Student: A methionine closes one of the target's helices, just ahead of its terminal loop, and the binder lies right against it. The target is a phage tail assembly protein from Parasphingorhabdus sp., or possibly one domain of it: MADTEYVLLHPVTVTFKNQQGEREESIDKVSIREPRGKDMRALNNVHGDIAMSMEMVERLTNLDRVFVDEMHAADLAGIGEIIEGFMVPGKLTG

The starting minibinder is: MSNWARLLVFFVYLRLKRKAGGNPDETIFLLEKEMRRAIRRYPDDDDLRRAFESILRRVREERQ

Here is the predicted structure of the unmutated complex.
């Protein structure tokens, strides 16, 4: 019953704007939960492998899309490796 | 082909592409190796096989 923690190689800072000005939010790590059937069902309306992978990263990290959009490709691959392990433990690593 | 198989194989592809340093010939070699392992381990999983074949076709076409 454990979320897996992944420390970003490239921390992400996002600027949010509103009527009062700008607010910056930064993350240097993410917590990744295991996927459920509803997460996979959510992909039915998502087209393209990249879009599907980004949607799953967004859902399993519970991050606002803007953080995922700004992530370094190396970190996306690292998160993807963790997600891979959740989906089929031993199926492709055996 | 199920979304589960497509998503899994796409993440495998990203991992293998990074391992290959972006080299398309090495990526294809590693993908073919992983596909053979998957077919041996899960011979009745047609969705998994099709997902590997689909991504291999795209990588080969992009190399051209």
């Amino acid at each position: 019953m454990a979320d897996t923690e992944y420390v970003l190689l490239h921390p992400v800072t996002v600027t949010f704007k509103n009527q009062q000005g700008e607010r910056e939010e930064s993350i240097d790590k993410v917590s990744i939960r295991e996927p459920r059937g509803k997460d996979m069902r959510a992909l039915n309306n998502v087209h393209g492998d990249i879009a599907m992978s980004m949607e799953m990263v967004e859902r399993l990290t519970n991050l606002d899309r803007v953080f995922v959009d700004e992530m370094h490709a190396a970190d996306l691959a690292g998160i993807g490796e963790i997600i891979e392990g959740f989906m089929v433990p031993g199926k492709l690593t055996g | 082909m199920s979304n589960w198989a497509r998503l899994l194989v796409f993440f495998v592809y990203l991992r293998l592409k990074r391992k290959a340093g972006g080299n398309p010939d090495e990526t294809i070699f590693l993908l073919e190796k992983e596909m053979r392992r998957a077919i041996r381990r899960y011979p009745d999983d047609d969705d998994l096989r099709r997902a590997f074949e689909s991504i291999l076709r795209r990588v080969r076409e992009e190399r051209q």

Tutor: That is the target's M87, which meets the first of the binder's three helices. Every structure and outcome here is computed, not measured in an assay. Mutations are always in the binder, and each variant is compared with the reference, the best design so far.

Student: Binder R15 lies against target E81 and forms a salt bridge with E84, while R37 has no steady contact. How do R15M and R37K rate together?

Tutor: Harmful, most likely, and no reliable pose emerges. Losing a positive charge beside two glutamates is a plausible cause, though the mutations aren't separated.

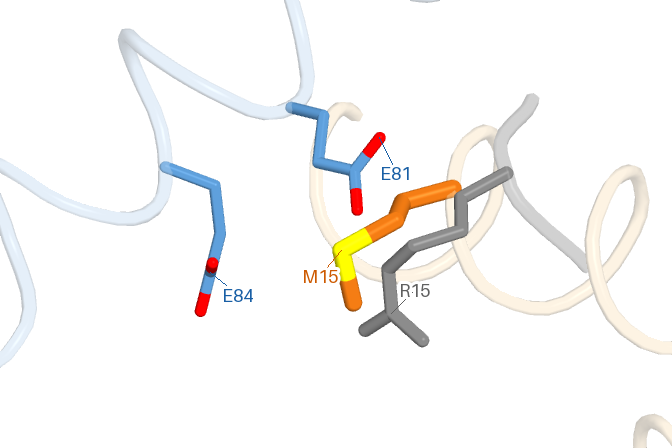
R15M near target E81 and E84, with the old side chain gray, the new one orange and target residues blue. Each close-up shows one of several predicted models, with close polar atoms joined by dashes; the text goes by what most predictions agree on, which may be fewer bonds.

Student: R6 pairs with target D49 and touches M52, and L7 nestles among M40, M52, S53, M56 and M87. With R6Q and L7Q, do we lose affinity?

Tutor: Yes, predicted affinity falls, and the pose is uncertain. Glutamine probably suits that greasy methionine cluster poorly, and position 6 also gives up its charge.

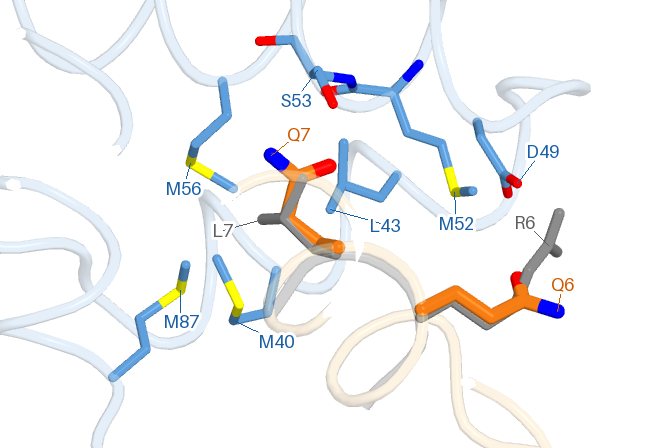
L7Q and R6Q with target M40, D49, M52, M56 and M87.

Student: R41 hydrogen-bonds to the backbone of target G90 and touches G94, while R37 has no partner. Do R37E and R41A gain or lose affinity?

Tutor: Likely neither. Neither new residue holds a contact, but binder Y42 picks up target P89. R41's hold on the loop seems dispensable here.

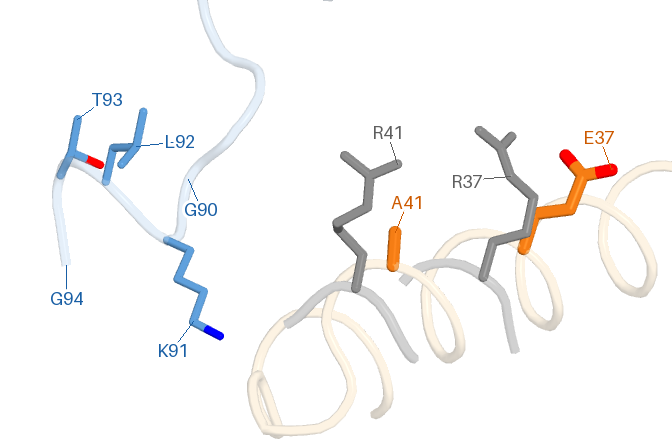
R41A and R37E beside target residues G90 to G94.

Student: F11 touches target S53, V57, G80 and I83, and A5 makes no lasting contact. Do A5S and F11L make the association less stable?

Tutor: No, it is predicted to become far more stable, and this is the new reference. S5 stays free, while L11 settles against target I83 and E84. The pose shifts, bringing binder W4 to target P35, and N3 and L7 to target L43. The smaller leucine may let the helix seat better.

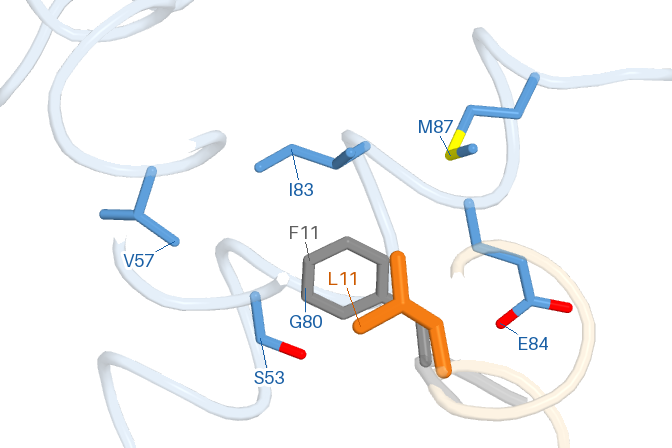
F11L with target S53, V57, G80, I83, E84 and M87.

Student: L7 now meets target L43, M52, S53, M56 and M87, and V12 rests on E84. Do L7V and V12R improve binding?

Tutor: No, predicted binding is much worse, with no dependable pose. Valine may be too short for the cluster, though the bulky arginine could share the blame.

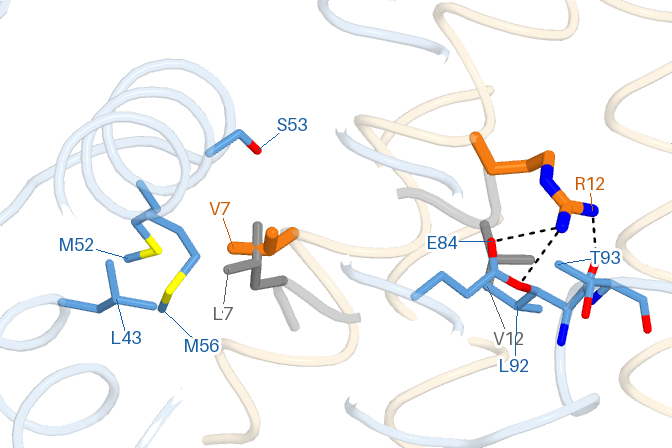
L7V and V12R with target L43, M52, M56, E84 and L92.

Student: W4 covers target P35, M40 and M87, and L11 touches I83 and E84. How would you rate W4Y with L11F?

Tutor: Probably harmful. Y4 touches target M40, M87, V88 and T93 and hydrogen-bonds to the V88 backbone. F11 meets S53, G80 and I83, while binder L7 trades target L43 for M40. The returning phenylalanine may disturb the helix's seating.

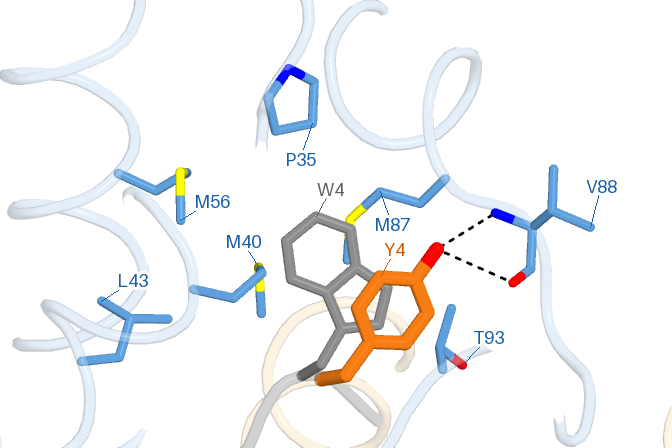
W4Y with target P35, M40, M87, V88 and T93.

Student: Take that same W4, and V12 on target E84. Do W4Y and V12I cost affinity?

Tutor: No, we gain it in the prediction, so both enter the reference. Y4 again bonds to the target's V88 backbone, I12 stays on E84, and binder N3 now hydrogen-bonds to target N44 and the M40 backbone. Tyrosine's hydroxyl and isoleucine's extra carbon could each help, and L11F looks the likelier culprit in the previous variant.

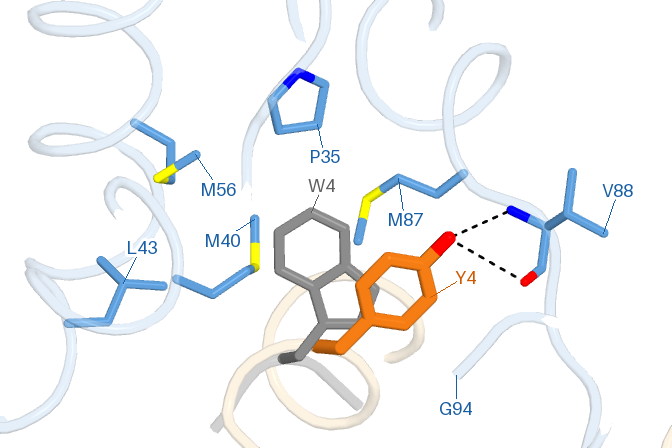
W4Y with target P35, M40, M87 and V88.

Student: N3 makes those two bonds and touches target L43, while L7 sits among the methionines. Is affinity likely to rise or fall with N3T and L7W?

Tutor: Likely to fall sharply, and no convincing pose remains. Tryptophan may overfill the cluster, and threonine may not reproduce asparagine's bonds.

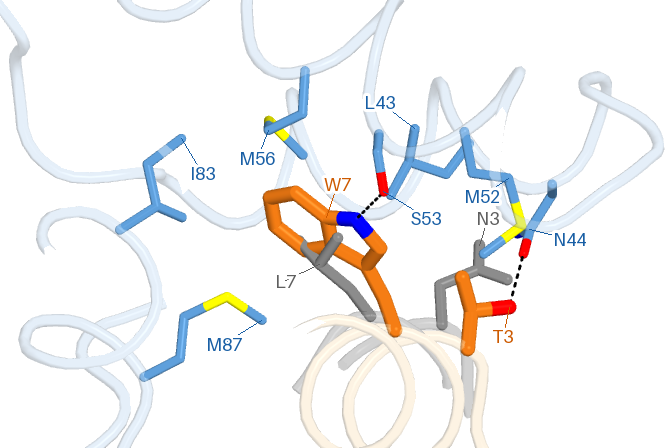
L7W and N3T with target L43, N44, M52, M56 and M87.

Student: Y4 touches target M40, M87 and V88, with its backbone bond, and Y42 leans on P89. Do Y4L and Y42G destabilize the association?

Tutor: Yes, greatly, as modelled. L4 keeps only the two methionines, and G42 touches nothing steadily. Binder L8 and L48 lose target P89, and R6 loses its bridge to target D49. Removing both rings probably leaves the target's loop poorly supported.

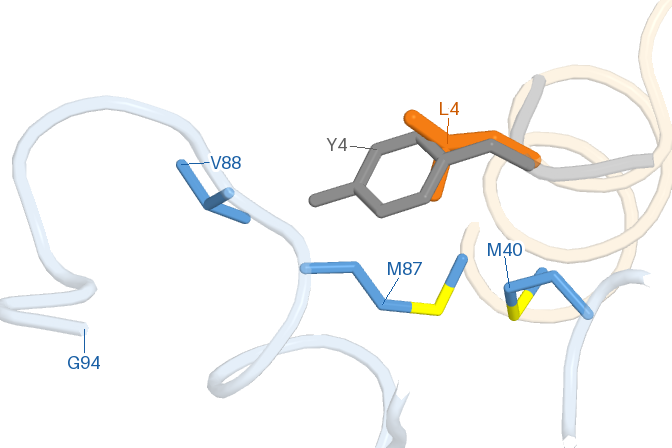
Y4L with target M40, M87, V88 and G94.

Student: E34 and R37, on the second helix, have no steady partners. Do E34A and R37E make it bind better?

Tutor: Yes, predicted binding goes up, and the reference takes both. A34 and E37 touch target L92, E37 hydrogen-bonds to T93, and binder Y4 moves its bond to the target's M87 backbone. Alanine may make room for L92. R37E brought no gain alongside R41A, so context may matter.

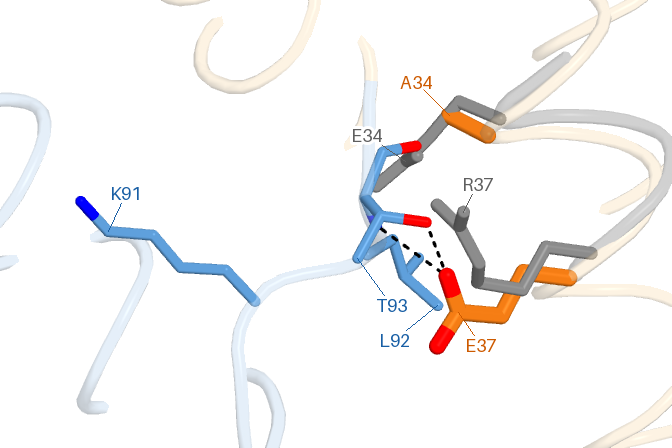
R37E and E34A with target K91, L92 and T93.

Student: L11 still contacts target I83 and E84. How does L11F rate alone?

Tutor: Very harmful, most likely. F11 reaches target S53, V57, G80 and I83, but binder N3 loses its bond to target M40, and R18 loses target A77 and E81. This isolates position 11: the ring touches more residues, yet seems to pry the helix away from other partners.

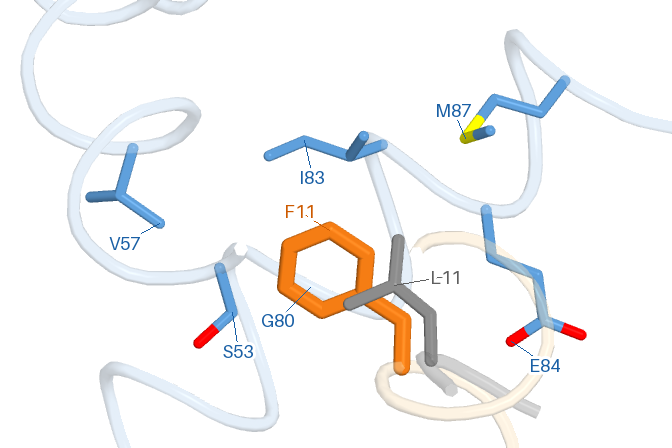
L11F with target S53, V57, G80, I83, E84 and M87.

Student: L14 has no steady contact with the target. If we make L14Q, do we lose affinity?

Tutor: No, computed affinity rises, and the reference adopts it. Q14 has no steady partner either, so the contacts don't explain the gain.

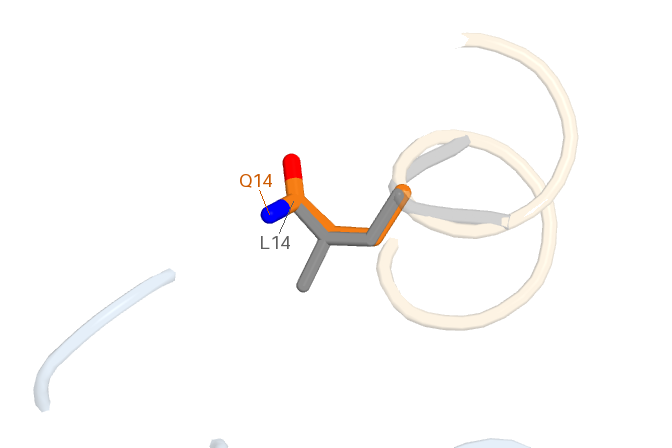
L14Q, with no target residue close enough to be drawn.

Student: F10 lies across target D49, I50 and S53, and Y42 now touches V88. Do F10H and Y42V gain or lose affinity?

Tutor: They are expected to lose a great deal. H10 keeps only D49, V42 moves to L92, and binder L8 and I12 lose target V88 and L92 respectively. Histidine probably covers I50 poorly, and valine may lack tyrosine's reach.

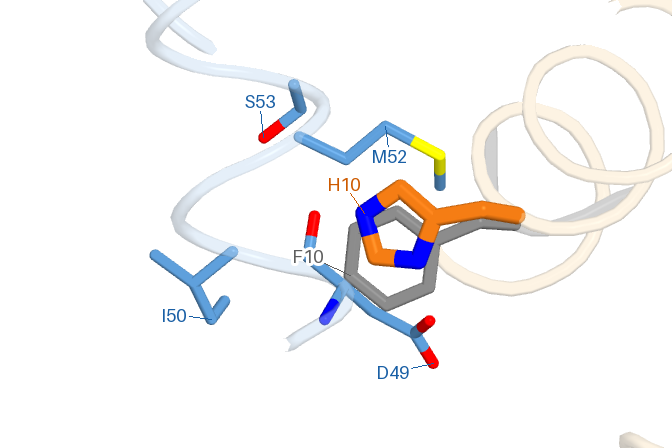
F10H with target D49, I50, M52 and S53.

Student: R18 touches target A77 and pairs with E81, and R58 pairs with D49. Is the association less stable with R18K and R58E?

Tutor: Yes, it is predicted to weaken. K18 only grazes E81, and E58 puts a negative charge beside D49. Losing two salt bridges and adding repulsion would account for it.

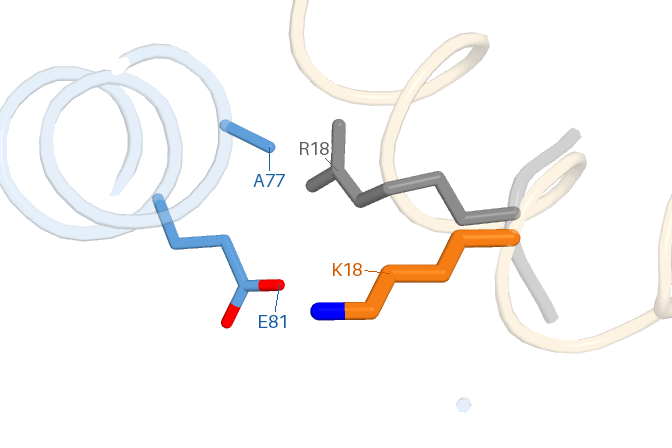
R18K with target A77 and E81.

Student: L7 occupies the target's methionine cluster, and L11 meets I83 and E84. Do L7R and L11I improve binding?

Tutor: No, modelled binding is far worse, and the pose can't be trusted. Burying a charge among methionines is probably costly, so isoleucine's own effect stays unknown.

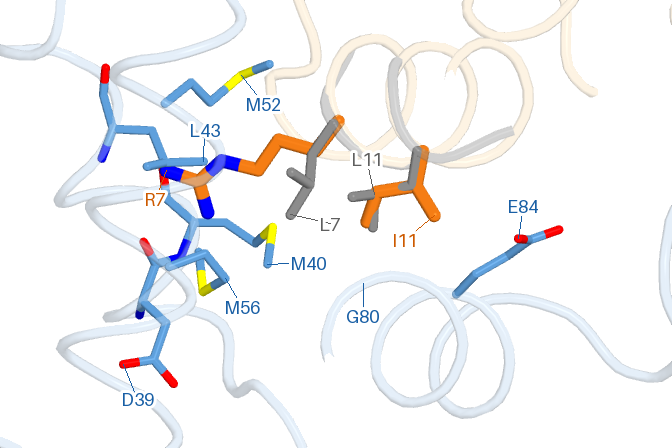
L7R and L11I laid onto the earlier design's pose, with target M40, L43, M52, M56 and E84.

Student: N3 bonds to target M40 and N44, and L8 touches M87 and V88. How do N3Q and L8V rate?

Tutor: Harmful, in all likelihood. Q3 bonds to the target's V46 backbone instead and touches L43 and M52. V8 keeps both partners, but binder I12 loses target L92. Glutamine may overshoot asparagine's bonding site, or valine may pack less snugly.

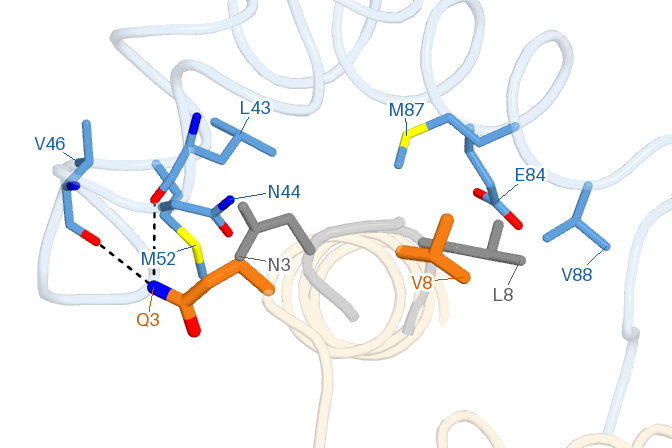
N3Q and L8V with target L43, N44, V46, M52, M87 and V88.

Student: Y4 touches target M40 and bonds to the M87 backbone. R15 touches E81, pairs with E84 and sits close to positively charged K91. Do Y4F and R15D cost affinity?

Tutor: Yes, predicted affinity falls steeply, leaving no reliable pose. Phenylalanine lacks the bonding hydroxyl, and aspartate would face two glutamates. Either could be responsible.

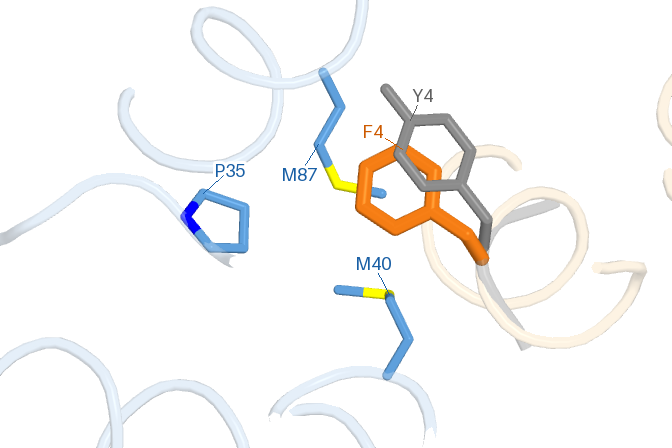
Y4F laid onto the earlier design's pose, with target P35, M40 and M87.

Student: Which design is best overall?

Tutor: The one carrying W4Y, A5S, F11L, V12I, L14Q, E34A and R37E. It is predicted to bind far better than the start, with a confidently modelled interface: MSNYSRLLVFLIYQRLKRKAGGNPDETIFLLEKAMREAIRRYPDDDDLRRAFESILRRVREERQ

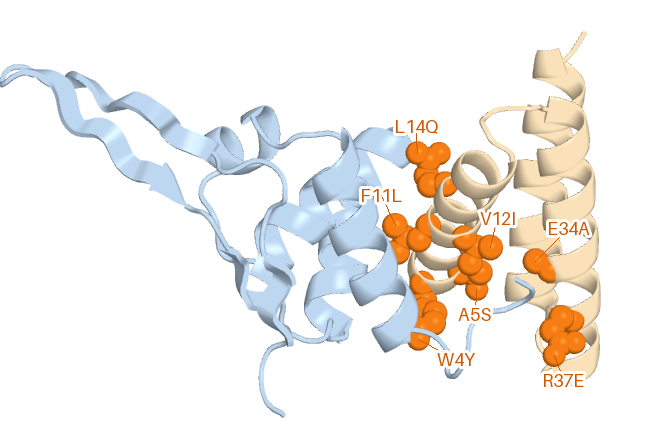
The whole final complex, with the target pale blue, the binder pale orange and side chains that differ from the start as orange spheres.

Student: So what does this target want from a binder?

Tutor: The predictions favor a first helix with leucine at 7 in the target's methionine cluster, and leucine rather than phenylalanine at 11 against target I83. Around these, they favor binder N3 and Y4 for hydrogen bonds, L8 and I12 for packing, and F10 over target I50. Arginines at 15, 18 and 58 suit the target's E84, E81 and D49. The target's loop is best met by binder Y42 at V88, and A34 and E37 at L92. Glutamine is preferred to leucine at 14, for unclear reasons.

They argue against polar, shorter or bulkier residues at 7, removing the rings at 4 and 42, and acids facing the target's acids. Apart from positions 11 and 14, these preferences come from paired mutations, so each one's share is uncertain.